Student: The target is an ABM domain-containing protein.

Target sequence: MAKVTLKGFILVPESELEIIKSELIIHKLLTLEEPGCITFDVTENSENPFRFDVYEEFIDKSTFEYHQARVKASHWGKITVHIERYYEIVD

Starting nanobody sequence: QLQLVESGGGLVQAGGSLRLSCTASGSPSAMGWFRQGPGKEREFVASINSVYGTTYYVDSVKGRFTISRDNAKNTLYLQMNSLKSEDTAVYYCAAGVLTRGRISLHWGKGTRVTVSS

In silico complex, binder last:
């Protein structure tokens, strides 16, 4: 079984910045409690306050797929459905 | 550094109620409750987004537990009704802060809830 790493960033519209910042905290709390989540880091980019850099690690592909399904069905997934995502997944 | 202090745990008979409290030394934008039962991993119970008041619950507590927050007192509550032996656990308060672009998560020491049958 191979560790899955996701890294990249999201671009948040200015009008959604404050709601996204508050909901990211809940999203992180929930993600860290998932079975197989090793790391979940999201940081505001120092040069672009509308860019959040993302780094995630999961113990294997099945736990990563569980994470993707949970996120899609979650409140976070619904409010961010239109957010631009630029991810690279390495397994 | 954000400090979280839980209270309200105790021994209660099945079917009974307890209210847990968690006082924060600052103003986190999100708070929640987690629990760890005997021999189990810590699990999510409930959370609240203090900006919008949106709440989330694990399925096993829906309809029985209510999370709420008093923003003026920086205090999080968990009203637990219709308690079952499965609810026996140490309950931990968690909170998050986004400061200077980084999300910091903070945990309390926990408060013990024992549900006897």
């Amino acid at each position: 079984m191979a560790k899955v790493t996701l890294k990249g960033f999201i671009l948040v519209p200015e009008s959604e910045l404050e709601i996204i910042k508050s909901e990211l905290i809940i999203h992180k709390l929930l993600t860290l409690e998932e079975p197989g989540c090793i790391t979940f880091d999201v940081t505001e980019n120092s040069e672009n306050p509308f860019r959040f850099d993302v780094y995630e690690e999961f113990i294997d592909k099945s736990t990563f797929e569980y994470h993707q399904a949970r996120v899609k069905a979650s409140h976070w997934g619904k409010i961010t459905v239109h957010i631009e995502r630029y991810y690279e997944i390495v397994d | 550094q954000l400090q979280l202090v839980e209270s309200g745990g105790g021994l209660v008979q099945a079917g009974g109620s307890l209210r847990l409290s968690c006082t924060a030394s600052g103003s986190p934008s999100a708070m929640g409750w987690f629990r760890q039962g005997p021999g189990k991993e810590r699990e999510f119970v409930a959370s609240i987004n203090s900006v919008y008041g949106t709440t989330y619950y694990v399925d096993s507590v829906k309809g029985r537990f209510t999370i709420s927050r008093d923003n003026a007192k920086n205090t999080l509550y968990l009203q637990m009704n219709s308690l079952k032996s499965e609810d026996t656990a140490v309950y931990y308060c968690a909170a998050g802060v986004l400061t200077r672009g980084r999300i910091s998560l903070h945990w309390g020491k926990g408060t013990r809830v024992t549900v006897s049958s």

Every structure and binding outcome here comes from computation, not experiment.

Tell me if p.Leu98Arg in the binder compromises binding.

Tutor: Yes, predicted binding is compromised. Leucine rests against target Lys21. Arginine keeps that contact, adding a hydrogen bond to Lys21's backbone and a salt bridge to target Glu44, while binder Tyr56 loses target Ile26. The new bonds may not repay the cost of confining a flexible, charged side chain. The starting design remains the reference, on which the next candidate is built.

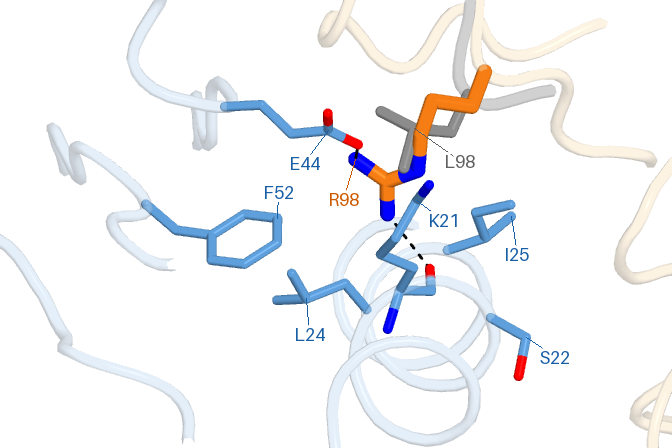
Binder p.Leu98Arg near target Lys21 and Glu44, with the old side chain gray, the new one orange and target residues blue. Here and below, any dashes link polar atoms that lie close in one sampled model; the text counts only contacts that most of the models share.

Student: Is p.Ile103Thr a gain or a loss for binding?

Tutor: A large predicted loss. Isoleucine nestles against Leu24, Ile25 and Lys28 on a target helix. The threonine candidate cannot be placed reliably, perhaps because a smaller, polar side chain covers that greasy patch poorly.

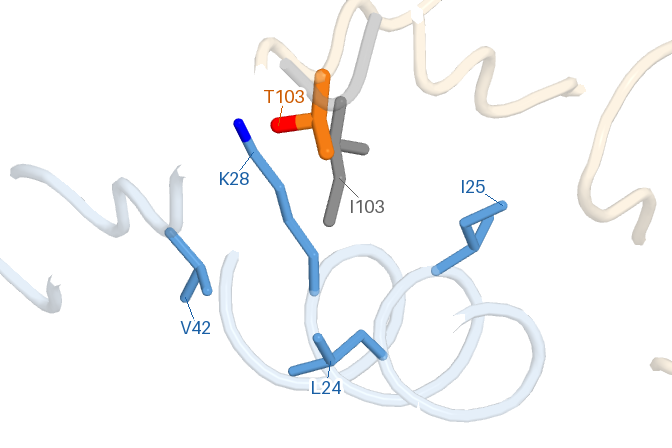
Binder p.Ile103Thr, overlaid on the reference pose, beside target Leu24, Ile25 and Lys28.

Student: Estimate whether p.Arg102Asn improves, impairs or maintains binding.

Tutor: It is expected to impair it. Arginine lies against target Thr43, which asparagine hardly reaches. Despite contacts gained elsewhere, length seems useful here.

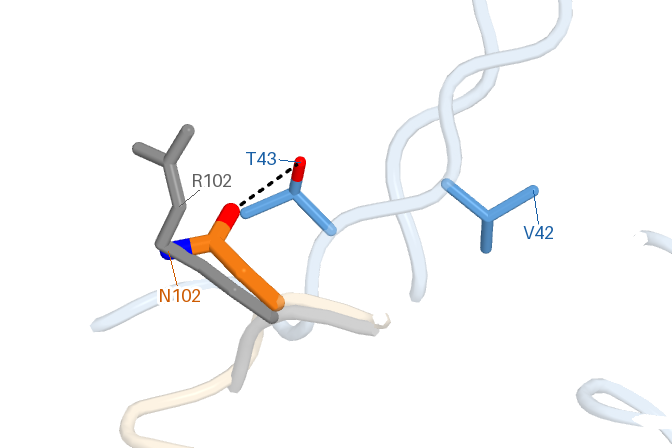
Binder p.Arg102Asn beside target Val42 and Thr43.

Student: Is p.Asn49Arg/p.Val51Phe/p.Gly96Phe going to bind the target worse?

Tutor: Yes, far worse by prediction, with no dependable placement. In the reference, binder Asn49 hydrogen-bonds to target Ser22 and Glu23, Val51 leans on Ser22, and Gly96 grazes target Ile25. Three larger residues may crowd the helix, but none can be blamed individually.

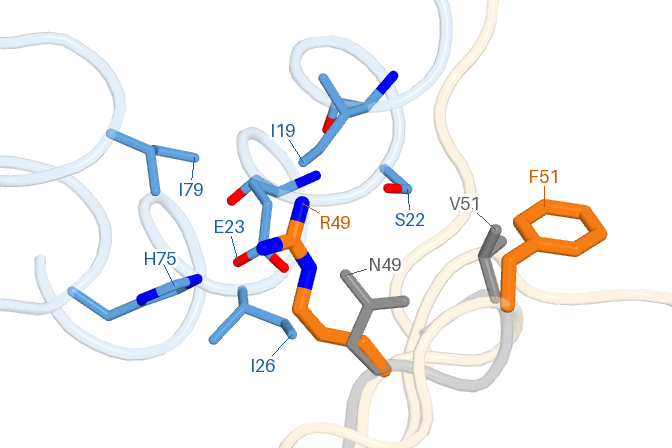
Binder p.Asn49Arg and p.Val51Phe, overlaid on the reference pose, near target Ser22 and Glu23.

Student: Is p.Val97Pro predicted to improve on the reference?

Tutor: No, it is a large step backward. Valine only brushes target Ile25, so contacts hardly explain why the bound arrangement becomes uncertain. Proline restricts the backbone and may distort the loop carrying binder Leu98 and Ile103.

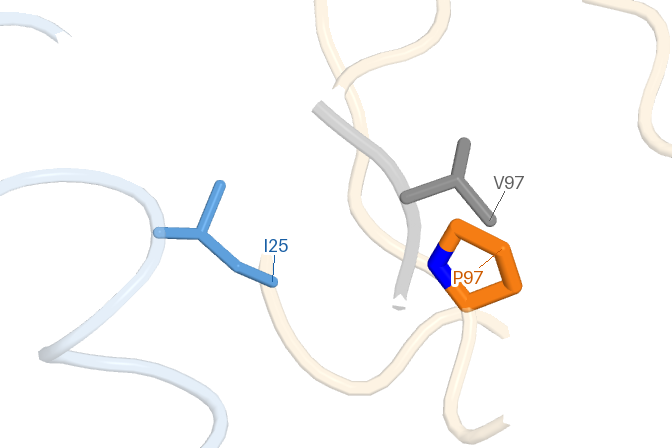
Binder p.Val97Pro near target Ile25.

Student: Tell me if p.Gly101Pro compromises binding.

Tutor: Yes, modelled binding weakens. Glycine's backbone hydrogen-bonds to that of Glu44, on a target strand. Proline keeps the bond and adds packing there, so the cost may lie in loop geometry.

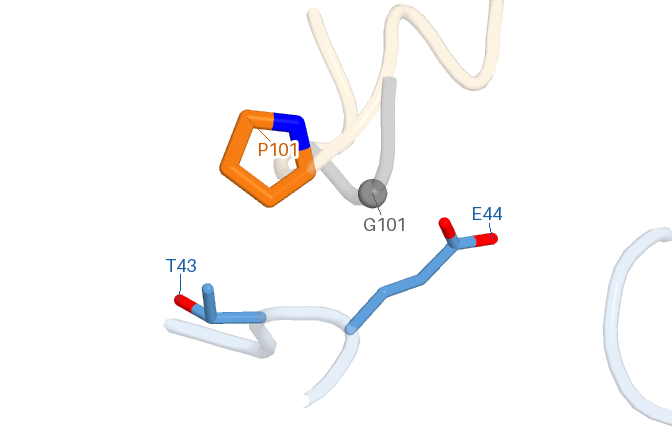
Binder p.Gly101Pro beside target Thr43 and Glu44.

Student: Is p.Ser50Val a gain or a loss?

Tutor: A predicted gain, and this candidate becomes the reference. Neither residue touches the target consistently, so contacts don't explain it. Valine might steady the loop between binder Asn49 and Val51, which do.

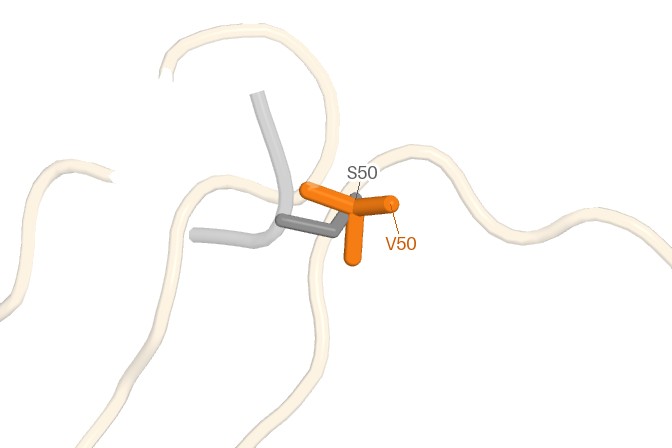
Binder p.Ser50Val, with no target residue close enough to draw.

Student: Estimate what p.Val97Gly/p.Leu98Arg/p.Ile103Glu does to binding.

Tutor: It is expected to impair it greatly, and no trustworthy complex emerges. Charges replace the binder's hydrophobic contacts with target Lys21, Leu24, Ile25 and Lys28, while glycine may loosen the loop. Their separate effects are unresolved.

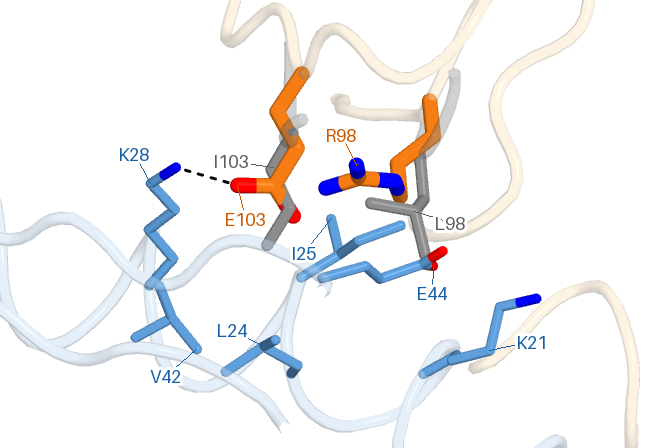
Binder p.Ile103Glu and p.Leu98Arg near target Lys21, Leu24, Ile25 and Lys28.

Student: Will p.Gly101Asn bind worse?

Tutor: Yes, according to the prediction. Like proline, asparagine preserves the backbone bond to target Glu44 and adds packing. That such different residues both lose suggests the loop needs a shape that glycine adopts most easily.

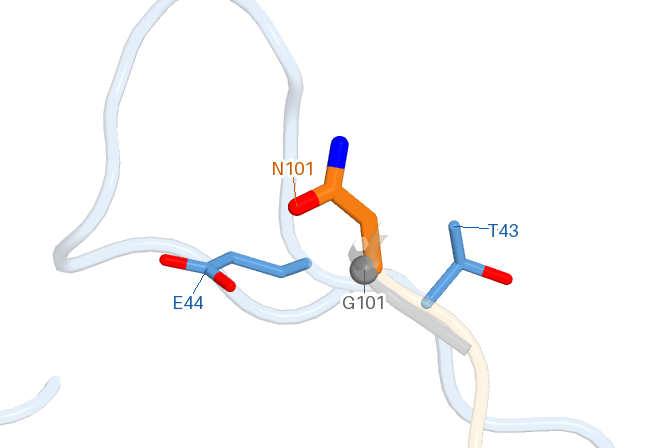
Binder p.Gly101Asn beside target Thr43 and Glu44.

Student: Is p.Ser29Leu/p.Ser47Met/p.Thr54Pro a predicted improvement?

Tutor: No, roughly equal, so it is not kept. Both serines only skim the target, whereas leucine meets its Ser22 and Ile25, and methionine its Ile26 and Leu29. Binder position 54 scarcely reaches target Glu23 either way. More contact need not bring a net benefit.

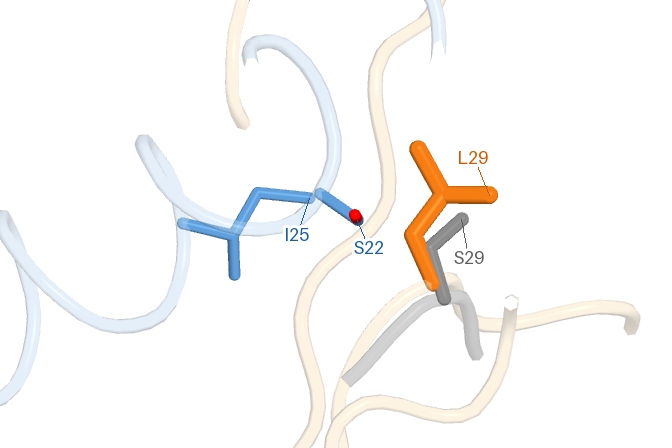
Binder p.Ser29Leu beside target Ser22 and Ile25.

Student: Tell me if p.Leu98Trp compromises binding.

Tutor: It doesn't; predicted binding strengthens. Leucine touches only target Lys21. Tryptophan also hydrogen-bonds to that residue's backbone and reaches target Leu24, Ile25, Val42, Thr43 and Phe52. Arginine bonds to the same backbone yet loses, so the benefit probably comes from the broad ring filling space between helix and strands. Trp98 joins Val50 in the reference.

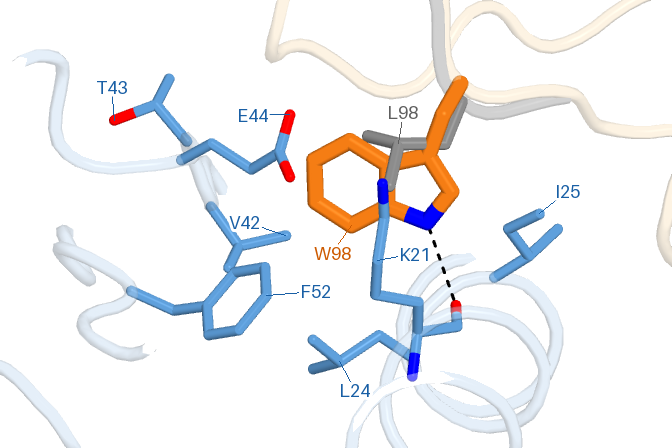
Binder p.Leu98Trp among target Lys21, Leu24, Ile25, Val42 and Phe52.

Student: Is p.Tyr56His/p.Gly101Leu/p.Ile103Leu a gain or a loss?

Tutor: A computed loss. Histidine still meets target His75 but lacks tyrosine's hydrogen bonds to target Glu23 and His75 and its contact with Ile26. Binder Leu101 keeps the backbone bond and Leu103 the hydrophobic contacts, while Trp98 loses target Ile25 and Arg102 loses target Thr43. Either the missing bonds or the replaced glycine could contribute.

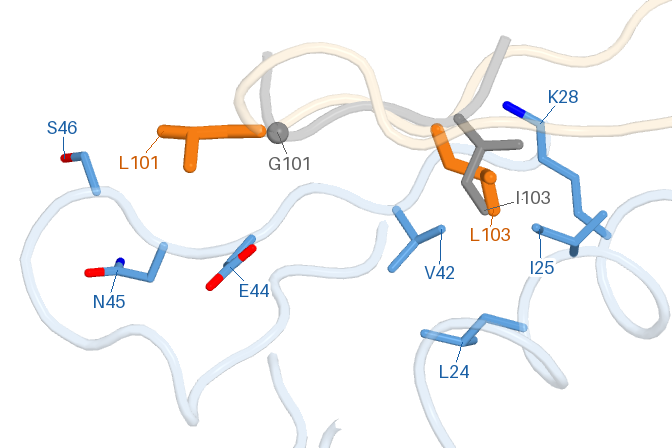
Binder p.Ile103Leu and p.Gly101Leu near target Leu24, Lys28, Glu44 and Ser46.

Student: Estimate whether p.Ser29Gly improves, impairs or maintains binding.

Tutor: It is expected to maintain it. Both residues merely graze target Ser22 and Ile25. Elsewhere, hydrogen bonds to target Ser22 and Glu23 disappear and one to Lys28 forms. The reference stands.

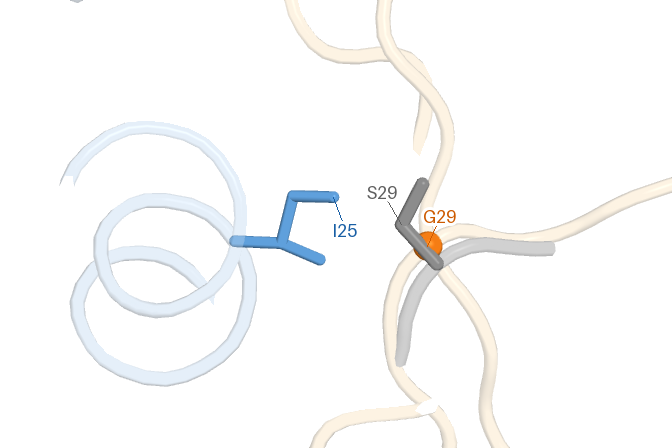
Binder p.Ser29Gly near target Ile25.

Student: Is p.Met31Tyr going to bind worse?

Tutor: No, about equally in the prediction. Methionine has no lasting target contact, and tyrosine only brushes target Ile26. Binder Ser29's backbone takes over from Asn49 in bonding to target Ser22. The mutation is not carried forward.

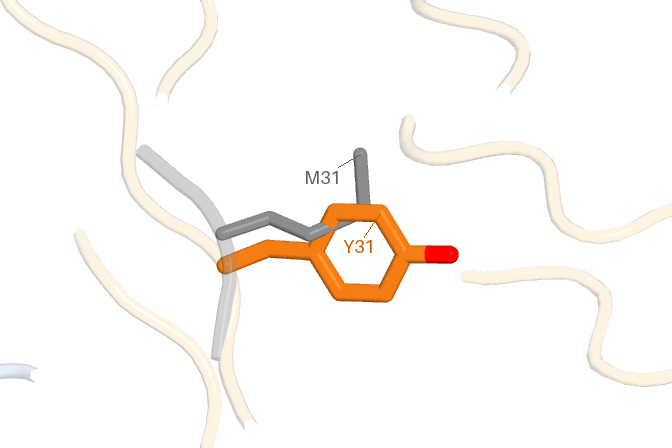
Binder p.Met31Tyr, with no target residue near enough to show.

Student: Is p.Pro28Ala/p.Ser29Gly/p.Met31Tyr predicted to improve on the reference?

Tutor: Yes, and all three mutations are kept. Binder Gly29's backbone now hydrogen-bonds to target Ser22 in place of Asn49, and binder Val51 shifts from Ser22 to target Ile19. Tyr31 stays peripheral, and position 28 has no stable contact before or after. Since the other two mutations are each neutral alone, removing proline may let the loop settle, though p.Pro28Ala is never seen by itself.

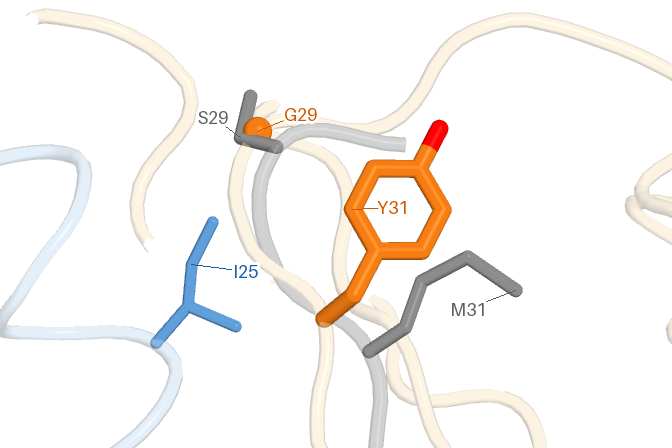
Binder p.Ser29Gly and p.Met31Tyr with target Ile25.

Student: Tell me if p.Gly32Pro/p.Ser47Val/p.Asn49Arg compromises binding.

Tutor: Yes, predicted binding suffers badly. Proline gains target Leu29, valine retains target Ile26, and arginine turns a hydrogen bond with target Glu23 into a salt bridge while leaving Ile19. However, binder Ala30, Phe34 and Arg42 lose target Ile25, Leu30 and Glu33, respectively. The combination may disturb how the binder sits on the helix.

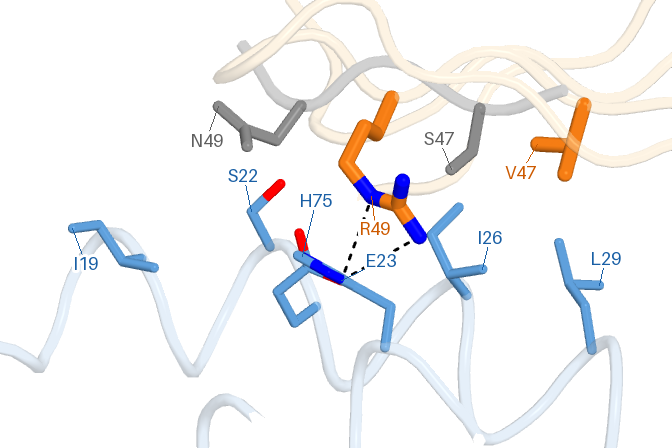
Binder p.Asn49Arg and p.Ser47Val near target Ile19, Glu23 and Ile26.

Student: Which candidate is best overall?

Tutor: The one carrying p.Pro28Ala/p.Ser29Gly/p.Met31Tyr/p.Ser50Val/p.Leu98Trp. It is predicted to bind far better than the start, with a confidently modelled interface.

Final sequence: QLQLVESGGGLVQAGGSLRLSCTASGSAGAYGWFRQGPGKEREFVASINVVYGTTYYVDSVKGRFTISRDNAKNTLYLQMNSLKSEDTAVYYCAAGVWTRGRISLHWGKGTRVTVSS

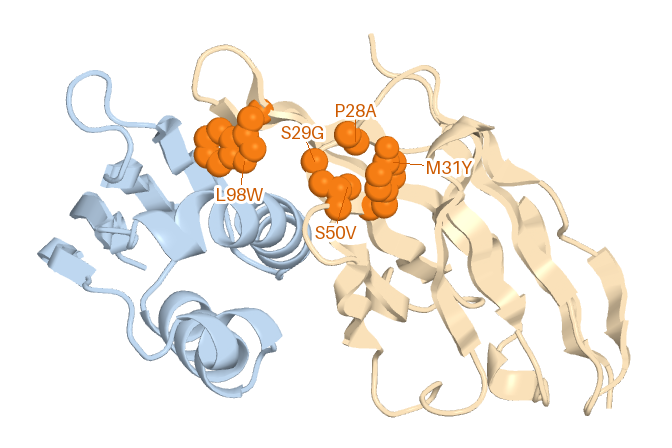
The final complex, with the target pale blue, the binder pale orange and side chains that differ from the start as orange spheres.

Student: What does this target want from a binder?

Tutor: The predictions favor hydrophobic cover for target Leu24, Ile25 and Val42, from a large aromatic at binder position 98 and an aliphatic residue such as isoleucine at 103. Binder Ala30, Phe34, Phe44, Leu105 and Trp107 extend that cover along the helix. Against the target's strand, they favor glycine at 101 and a long side chain at 102. Binder Asn49 and Arg42 supply polar partners for target Glu23 and Glu33, while Val50 and the Ala28, Gly29 and Tyr31 combination may help through loop shape.

They disfavor arginine at 98, polar residues at 103, proline at 97 and replacing Gly101. Arginine at 49 is also suspect, although it appears only alongside other mutations.